# Tuning a minibinder against a shufflon-specific DNA recombinase

The target is a shufflon-specific DNA recombinase from Enterobacterales, possibly a single domain of it: MPSPRIRKMSLSRALDKYLKTVSVHKKGHQQEFYRSNVIKRYPIALRNMDEITTVDIATYRDVRLAEINPRTGKPITGNTVRLELALLSSLFNIARVEWGTCRTNPVELVRKPKVSSGRDRRLTSQKKSPFYIPRKKSDVVCHFPSCP

The starting binder has 65 residues: GMSAYEREERAIAADLLEHFREVTGDEKTYRELSRELEAGTAKPDYIIDGLLEAMDEFELRQAAQ

The site combines helical target residues (Q30, Q31, Y34, R35, R41, N79, T80, L83) with loop residues (N69, P70, R71, T77, V115). Binder helix 1 lies against Q30 and Y34, helix 2 reaches R71, and helix 3 runs across much of the rest.

All structures and binding outcomes here are computed, not measured. Each variant is compared with the parent sequence, the best design up to that point, and every mutation is in the binder.

## 1. D56→W

The mutation D56→W brings a large decline in predicted binding. In helix 3, D56 forms a salt bridge with target R35, hydrogen-bonds to T80, makes a backbone hydrogen bond with N79 and rests against L83. The variant has no reliable binding pose. Tryptophan probably fails twice here, lacking the charge and crowding a polar site.

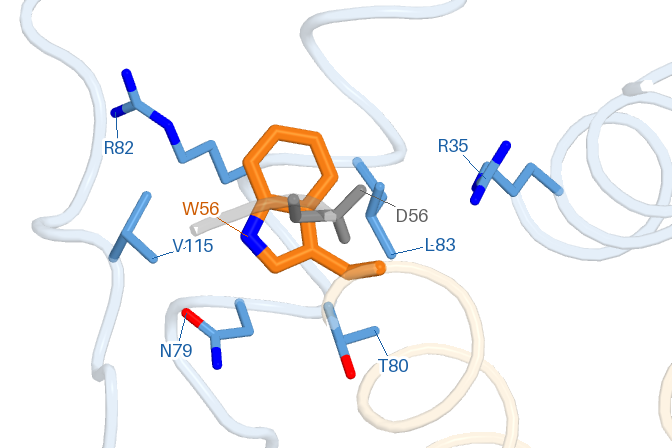
D56→W near target R35, N79, T80 and L83, with the old side chain gray, the new one orange and target residues blue. These views use one predicted model apiece and draw its polar contacts as dashes; only those that persist from model to model count as bonds in the text.

## 2. D15→L

With D15→L, the predicted interface is worse than that of the parent sequence. D15, in helix 1, hydrogen-bonds to target Y34. Leucine's side chain cannot make such a bond, which may be why the variant's placement becomes uncertain.

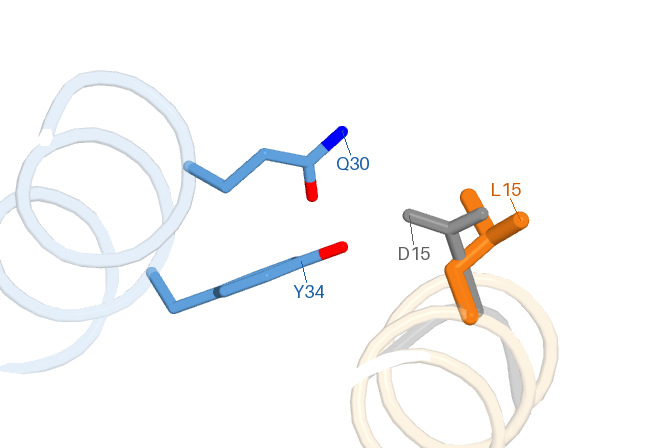
D15→L laid onto the earlier pose, beside target Q30 and Y34.

## 3. I12→L

Modelling I12→L gives impaired binding. I12 sits in helix 1 against the ring of target Y34, and with leucine no dependable pose emerges. The two residues are isomers, so the position seems sensitive to shape as well as hydrophobicity.

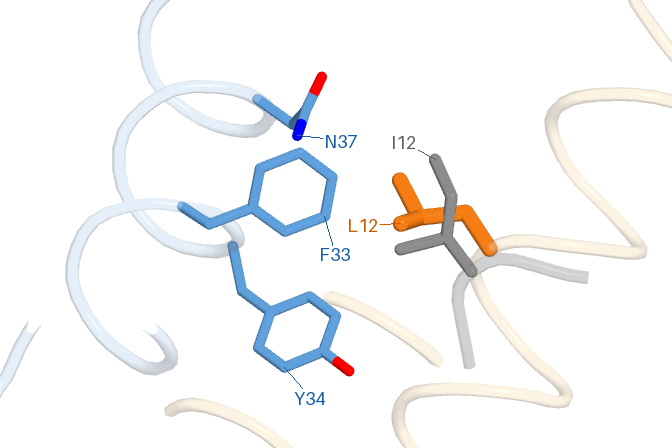
I12→L near target F33, Y34 and N37.

## 4. Y46→Q

Y46→Q is predicted to make a poorer binder. Y46, in helix 3, lies against target P70 and Y132 and shares a backbone hydrogen bond with N69. The glutamine variant cannot be placed with confidence. Aromatic rings stack well on proline, and a flexible amide is probably a weak substitute.

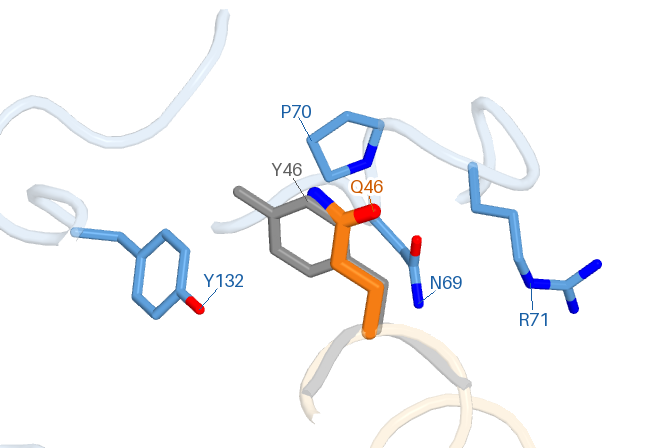
Y46→Q laid onto the earlier pose, near target N69, P70, R71 and Y132.

## 5. K43→L

Changing K43→L causes a steep drop in predicted binding. K43, in the loop before helix 3, only grazes target R135, yet the variant has no settled pose. So slight a contact does not explain the result.

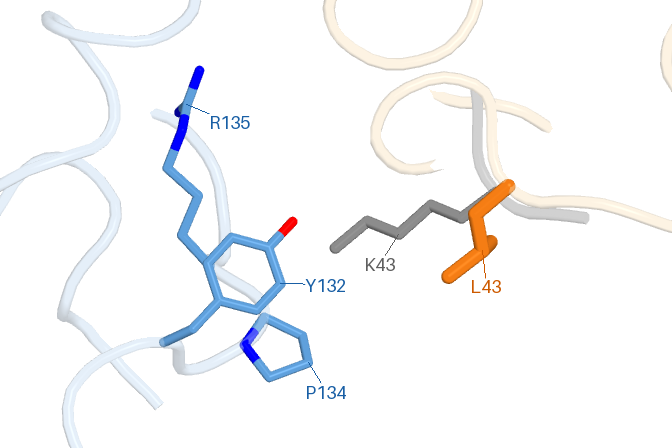
K43→L laid onto the earlier pose, near target Y132, P134 and R135.

## 6. A39→E

For A39→E, the modelled interface is better than the parent's. Neither residue at this helix 2 position keeps a steady contact with the target, but binder L33 now packs against target R71. The benefit may be indirect, through the seating of helix 2 or added negative charge facing a basic target. This variant becomes the parent sequence.

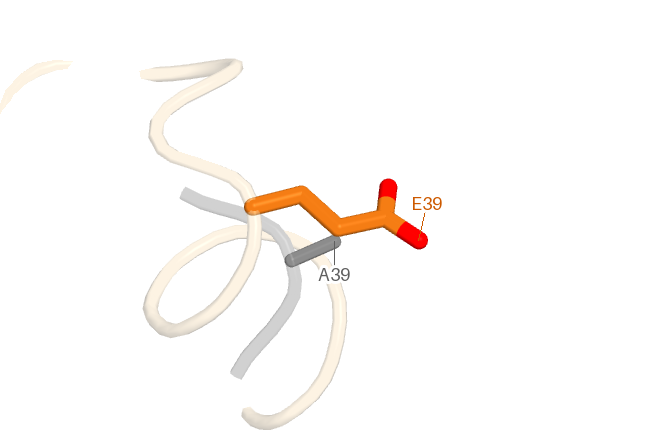
A39→E, with no target residue close enough to be drawn.

## 7. Y46→T

The computed effect of Y46→T is weaker binding. Threonine still touches target P70, but the backbone hydrogen bond with N69 disappears, as does the contact between binder A42 and target R71. Taken with the glutamine result, this suggests that the large ring helps seat the binder on this loop.

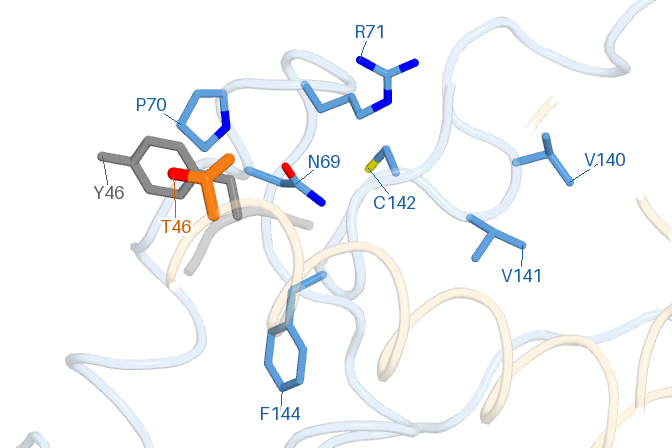
Y46→T near target N69, P70 and R71.

## 8. L16→V

L16→V is expected to bind about as well as the parent. Valine, like leucine, packs from helix 1 against target Y34, but the pose shifts. Binder D15 gains hydrogen bonds to Q30 and, through the backbone, Y34, while binder H19 gains contact with Y34 and loses its hydrogen bond to Q30. Binder I12 leaves Y34, and L33 leaves R71. Gains and losses appear to cancel, and L16 stays.

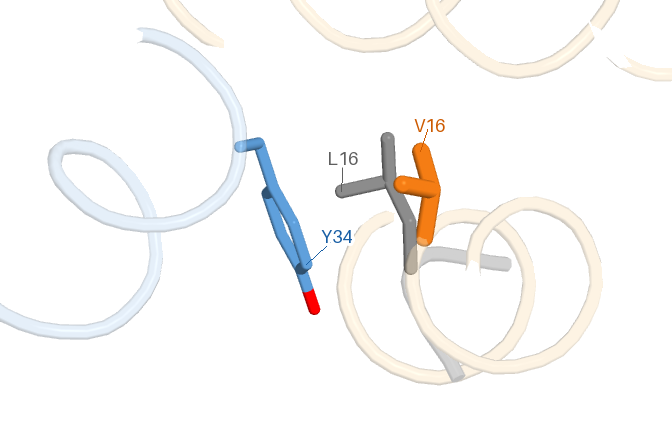
L16→V beside target Y34, with the old binder laid onto the new pose.

## 9. M55→S

Introducing M55→S sharply lowers predicted binding. M55 extends from helix 3 to lie against target Q31, whereas the serine variant finds no convincing pose. Serine is probably too short to supply that surface, and it also favors helices less.

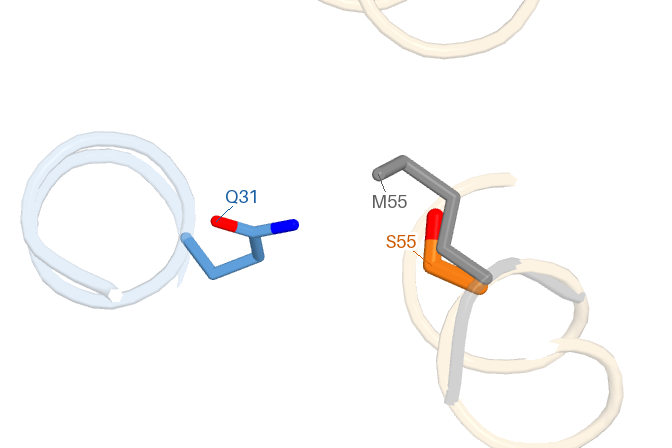
M55→S laid onto the earlier pose, beside target Q31.

## 10. E53→L

With E53→L, the predicted interface is far worse. E53, in helix 3, rests against target T77 in the parent and also hydrogen-bonded to its backbone in the starting design. The leucine variant has no trustworthy pose, suggesting that nonpolar bulk cannot replace a carboxylate here.

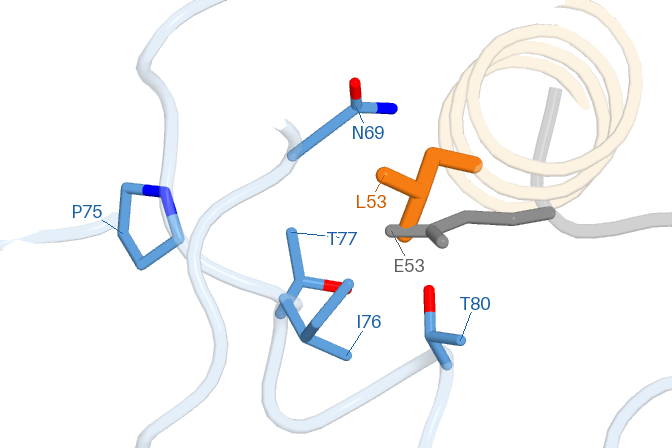
E53→L near target P75, I76, T77 and T80.

## 11. E36→K

Modelling E36→K gives severely impaired binding. E36, in helix 2, forms a salt bridge with target R71. Lysine reverses the charge, likely turning attraction into repulsion, and the binder's position is no longer well defined.

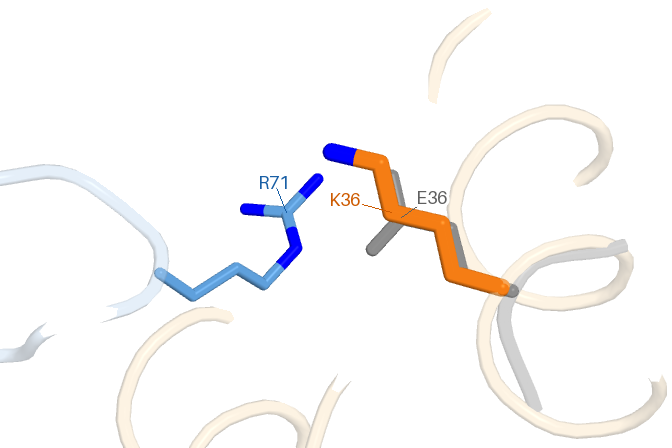
E36→K laid onto the earlier pose, beside target R71.

## 12. I12→V

I12→V is predicted to make a much poorer binder. Valine keeps isoleucine's branching but is one carbon shorter, and a reliable pose with the contact to target Y34 is lost. Since leucine also falls short, both length and branching seem to matter.

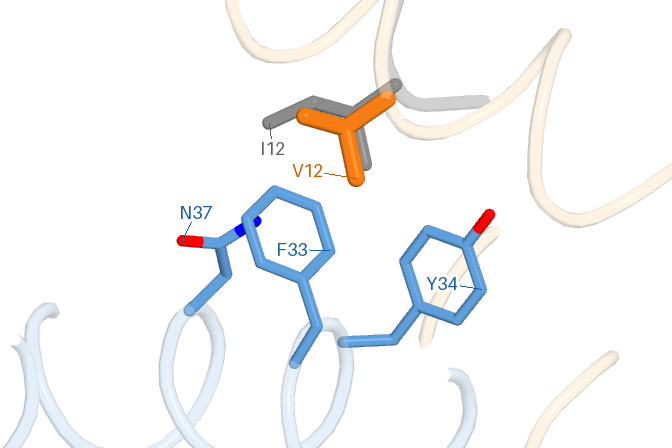
I12→V near target F33, Y34 and N37.

## 13. E53→Y

The mutation E53→Y produces a large loss in predicted binding. Where glutamate lay against target T77, tyrosine yields no dependable arrangement. It can hydrogen-bond but, like leucine, is uncharged and bulky, so this spot appears to prefer a flexible acid.

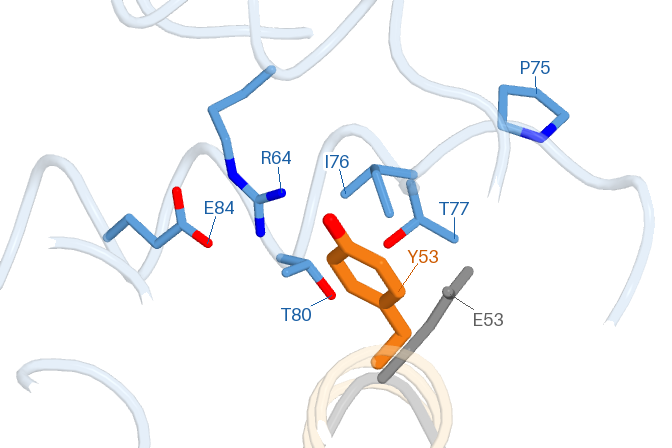
E53→Y laid onto the earlier pose, near target R64, I76, T77 and T80.

## 14. Y5→L

For Y5→L, the modelled interface is much worse than the parent's. Y5, early in helix 1, just brushes target R41, and the leucine variant is not placed reliably. The contacts offer no clear reason for so large an effect.

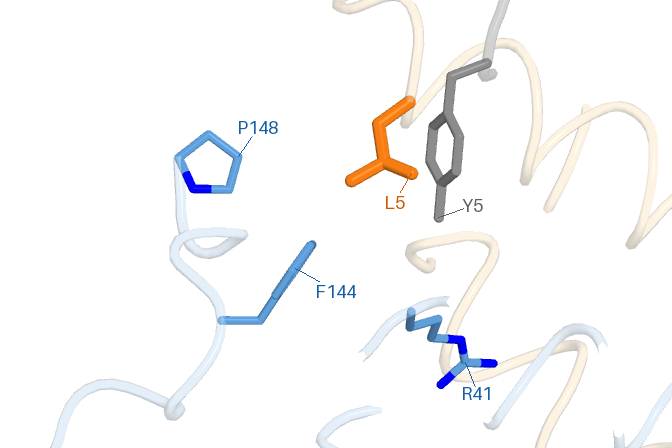
Y5→L near target R41, F144 and P148.

## 15. A42→L

The computed effect of A42→L is far weaker binding. A42, in the loop after helix 2, sits against target R71, and leucine leaves the pose unresolved. There may be room for a methyl group here and little more.

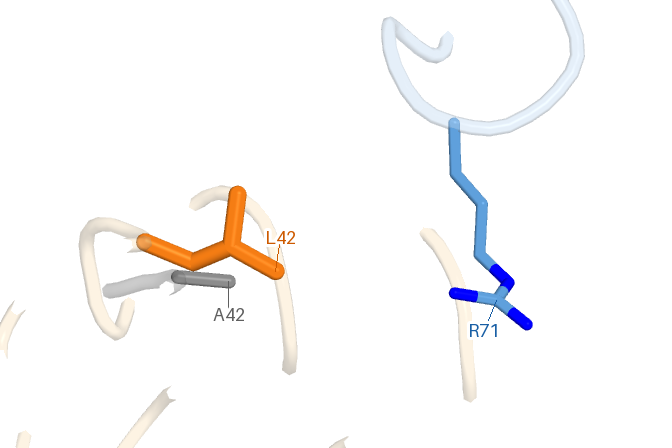
A42→L beside target R71.

## 16. G50→T

G50→T is expected to make a much better binder. G50, in helix 3, hardly reaches target N69, whereas threonine hydrogen-bonds to it and packs against T72. The pose shifts, and binder H19 gains contact with target Y34. A small side chain with both a hydroxyl and a methyl plausibly fills a gap beside this polar loop, and replacing glycine may also steady the helix. This variant, which retains E39, becomes the parent sequence.

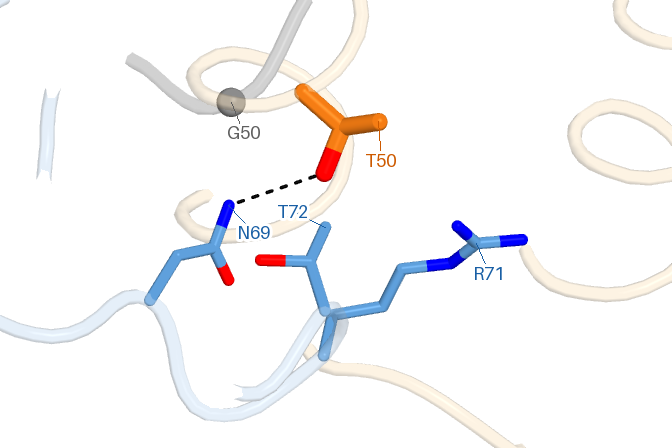
G50→T near target N69, R71 and T72.

## 17. H19→T

Changing H19→T greatly reduces predicted binding. From helix 1, H19 hydrogen-bonds to target Q30 and lies against both Q30 and Y34. The threonine variant has no clear pose. Although polar, threonine probably lacks the reach and flat surface to serve both partners.

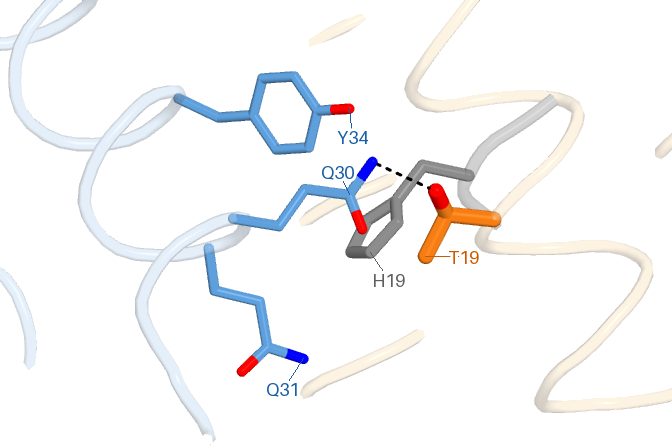
H19→T near target Q30, Q31 and Y34.

## 18. L16→M

With L16→M, the predicted interface is better than the parent's. Methionine keeps the contact with target Y34, and binder D15 gains a hydrogen bond to Q30. Binder M55 moves from Q31 onto Y34, while L52 leaves that ring. Valine was tolerated in an earlier parent, so this position seems to accept several hydrophobic shapes, with flexible methionine perhaps letting its neighbors settle better. The mutation is kept.

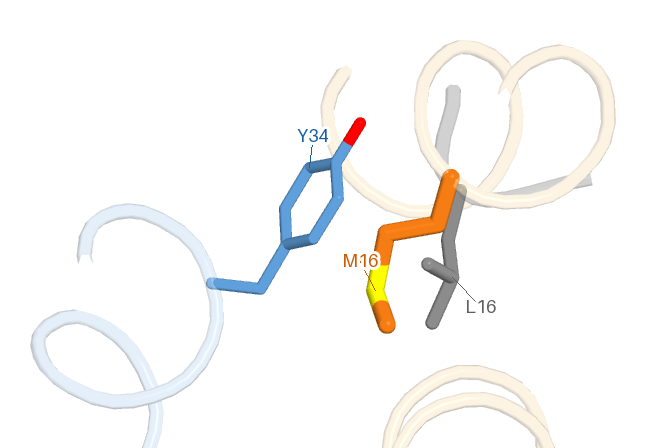
L16→M beside target Y34.

## The resulting design

The best design overall carries L16→M, A39→E and G50→T: GMSAYEREERAIAADMLEHFREVTGDEKTYRELSRELEEGTAKPDYIIDTLLEAMDEFELRQAAQ

Its predicted binding is far better than that of the starting design, and its interface is modelled with confidence.

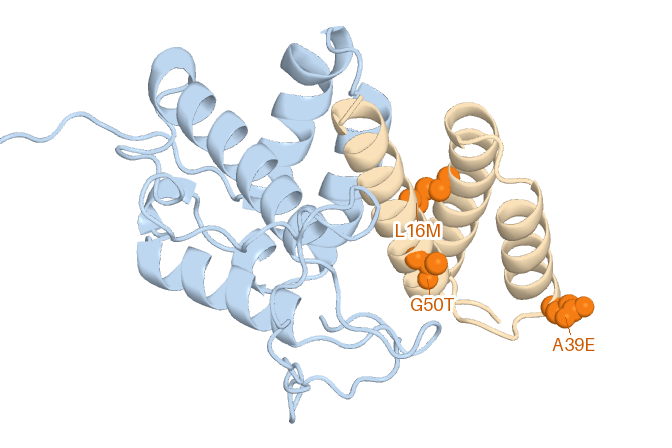
The whole final complex, with the target pale blue, the binder pale orange and side chains that differ from the start as orange spheres.

## What this target wants from a binder

The predictions favor acids opposite the target's arginines. Binder D56 pairs with R35, E32 and E36 with R71, and E9 and D49 with R41. Only D56 and E36 were varied, and both replacements were very costly. Glutamate is also preferred at binder position 53, where it hydrogen-bonds to target T77, and at 39, despite having no steady contact.

Around target Y34, the models favor hydrophobic packing with polar partners at its edge. Binder M16, M55 and H19 lie against the ring, D15 hydrogen-bonds to Y34 and Q30, and H19 to Q31. Position 12, which ends up against target N37, prefers isoleucine to leucine or valine.

Along the target loop from N69 to T72, they favor an aromatic residue at binder position 46, a small one at 42 and threonine at 50, the source of the largest predicted gain.

The predictions argue against reversing the charge facing R71, replacing interface acids with hydrophobic residues, shrinking H19, Y46 or M55, and enlarging A42. They also favor keeping binder Y5 and K43, whose sparse contacts understate the predicted cost of changing them to leucine.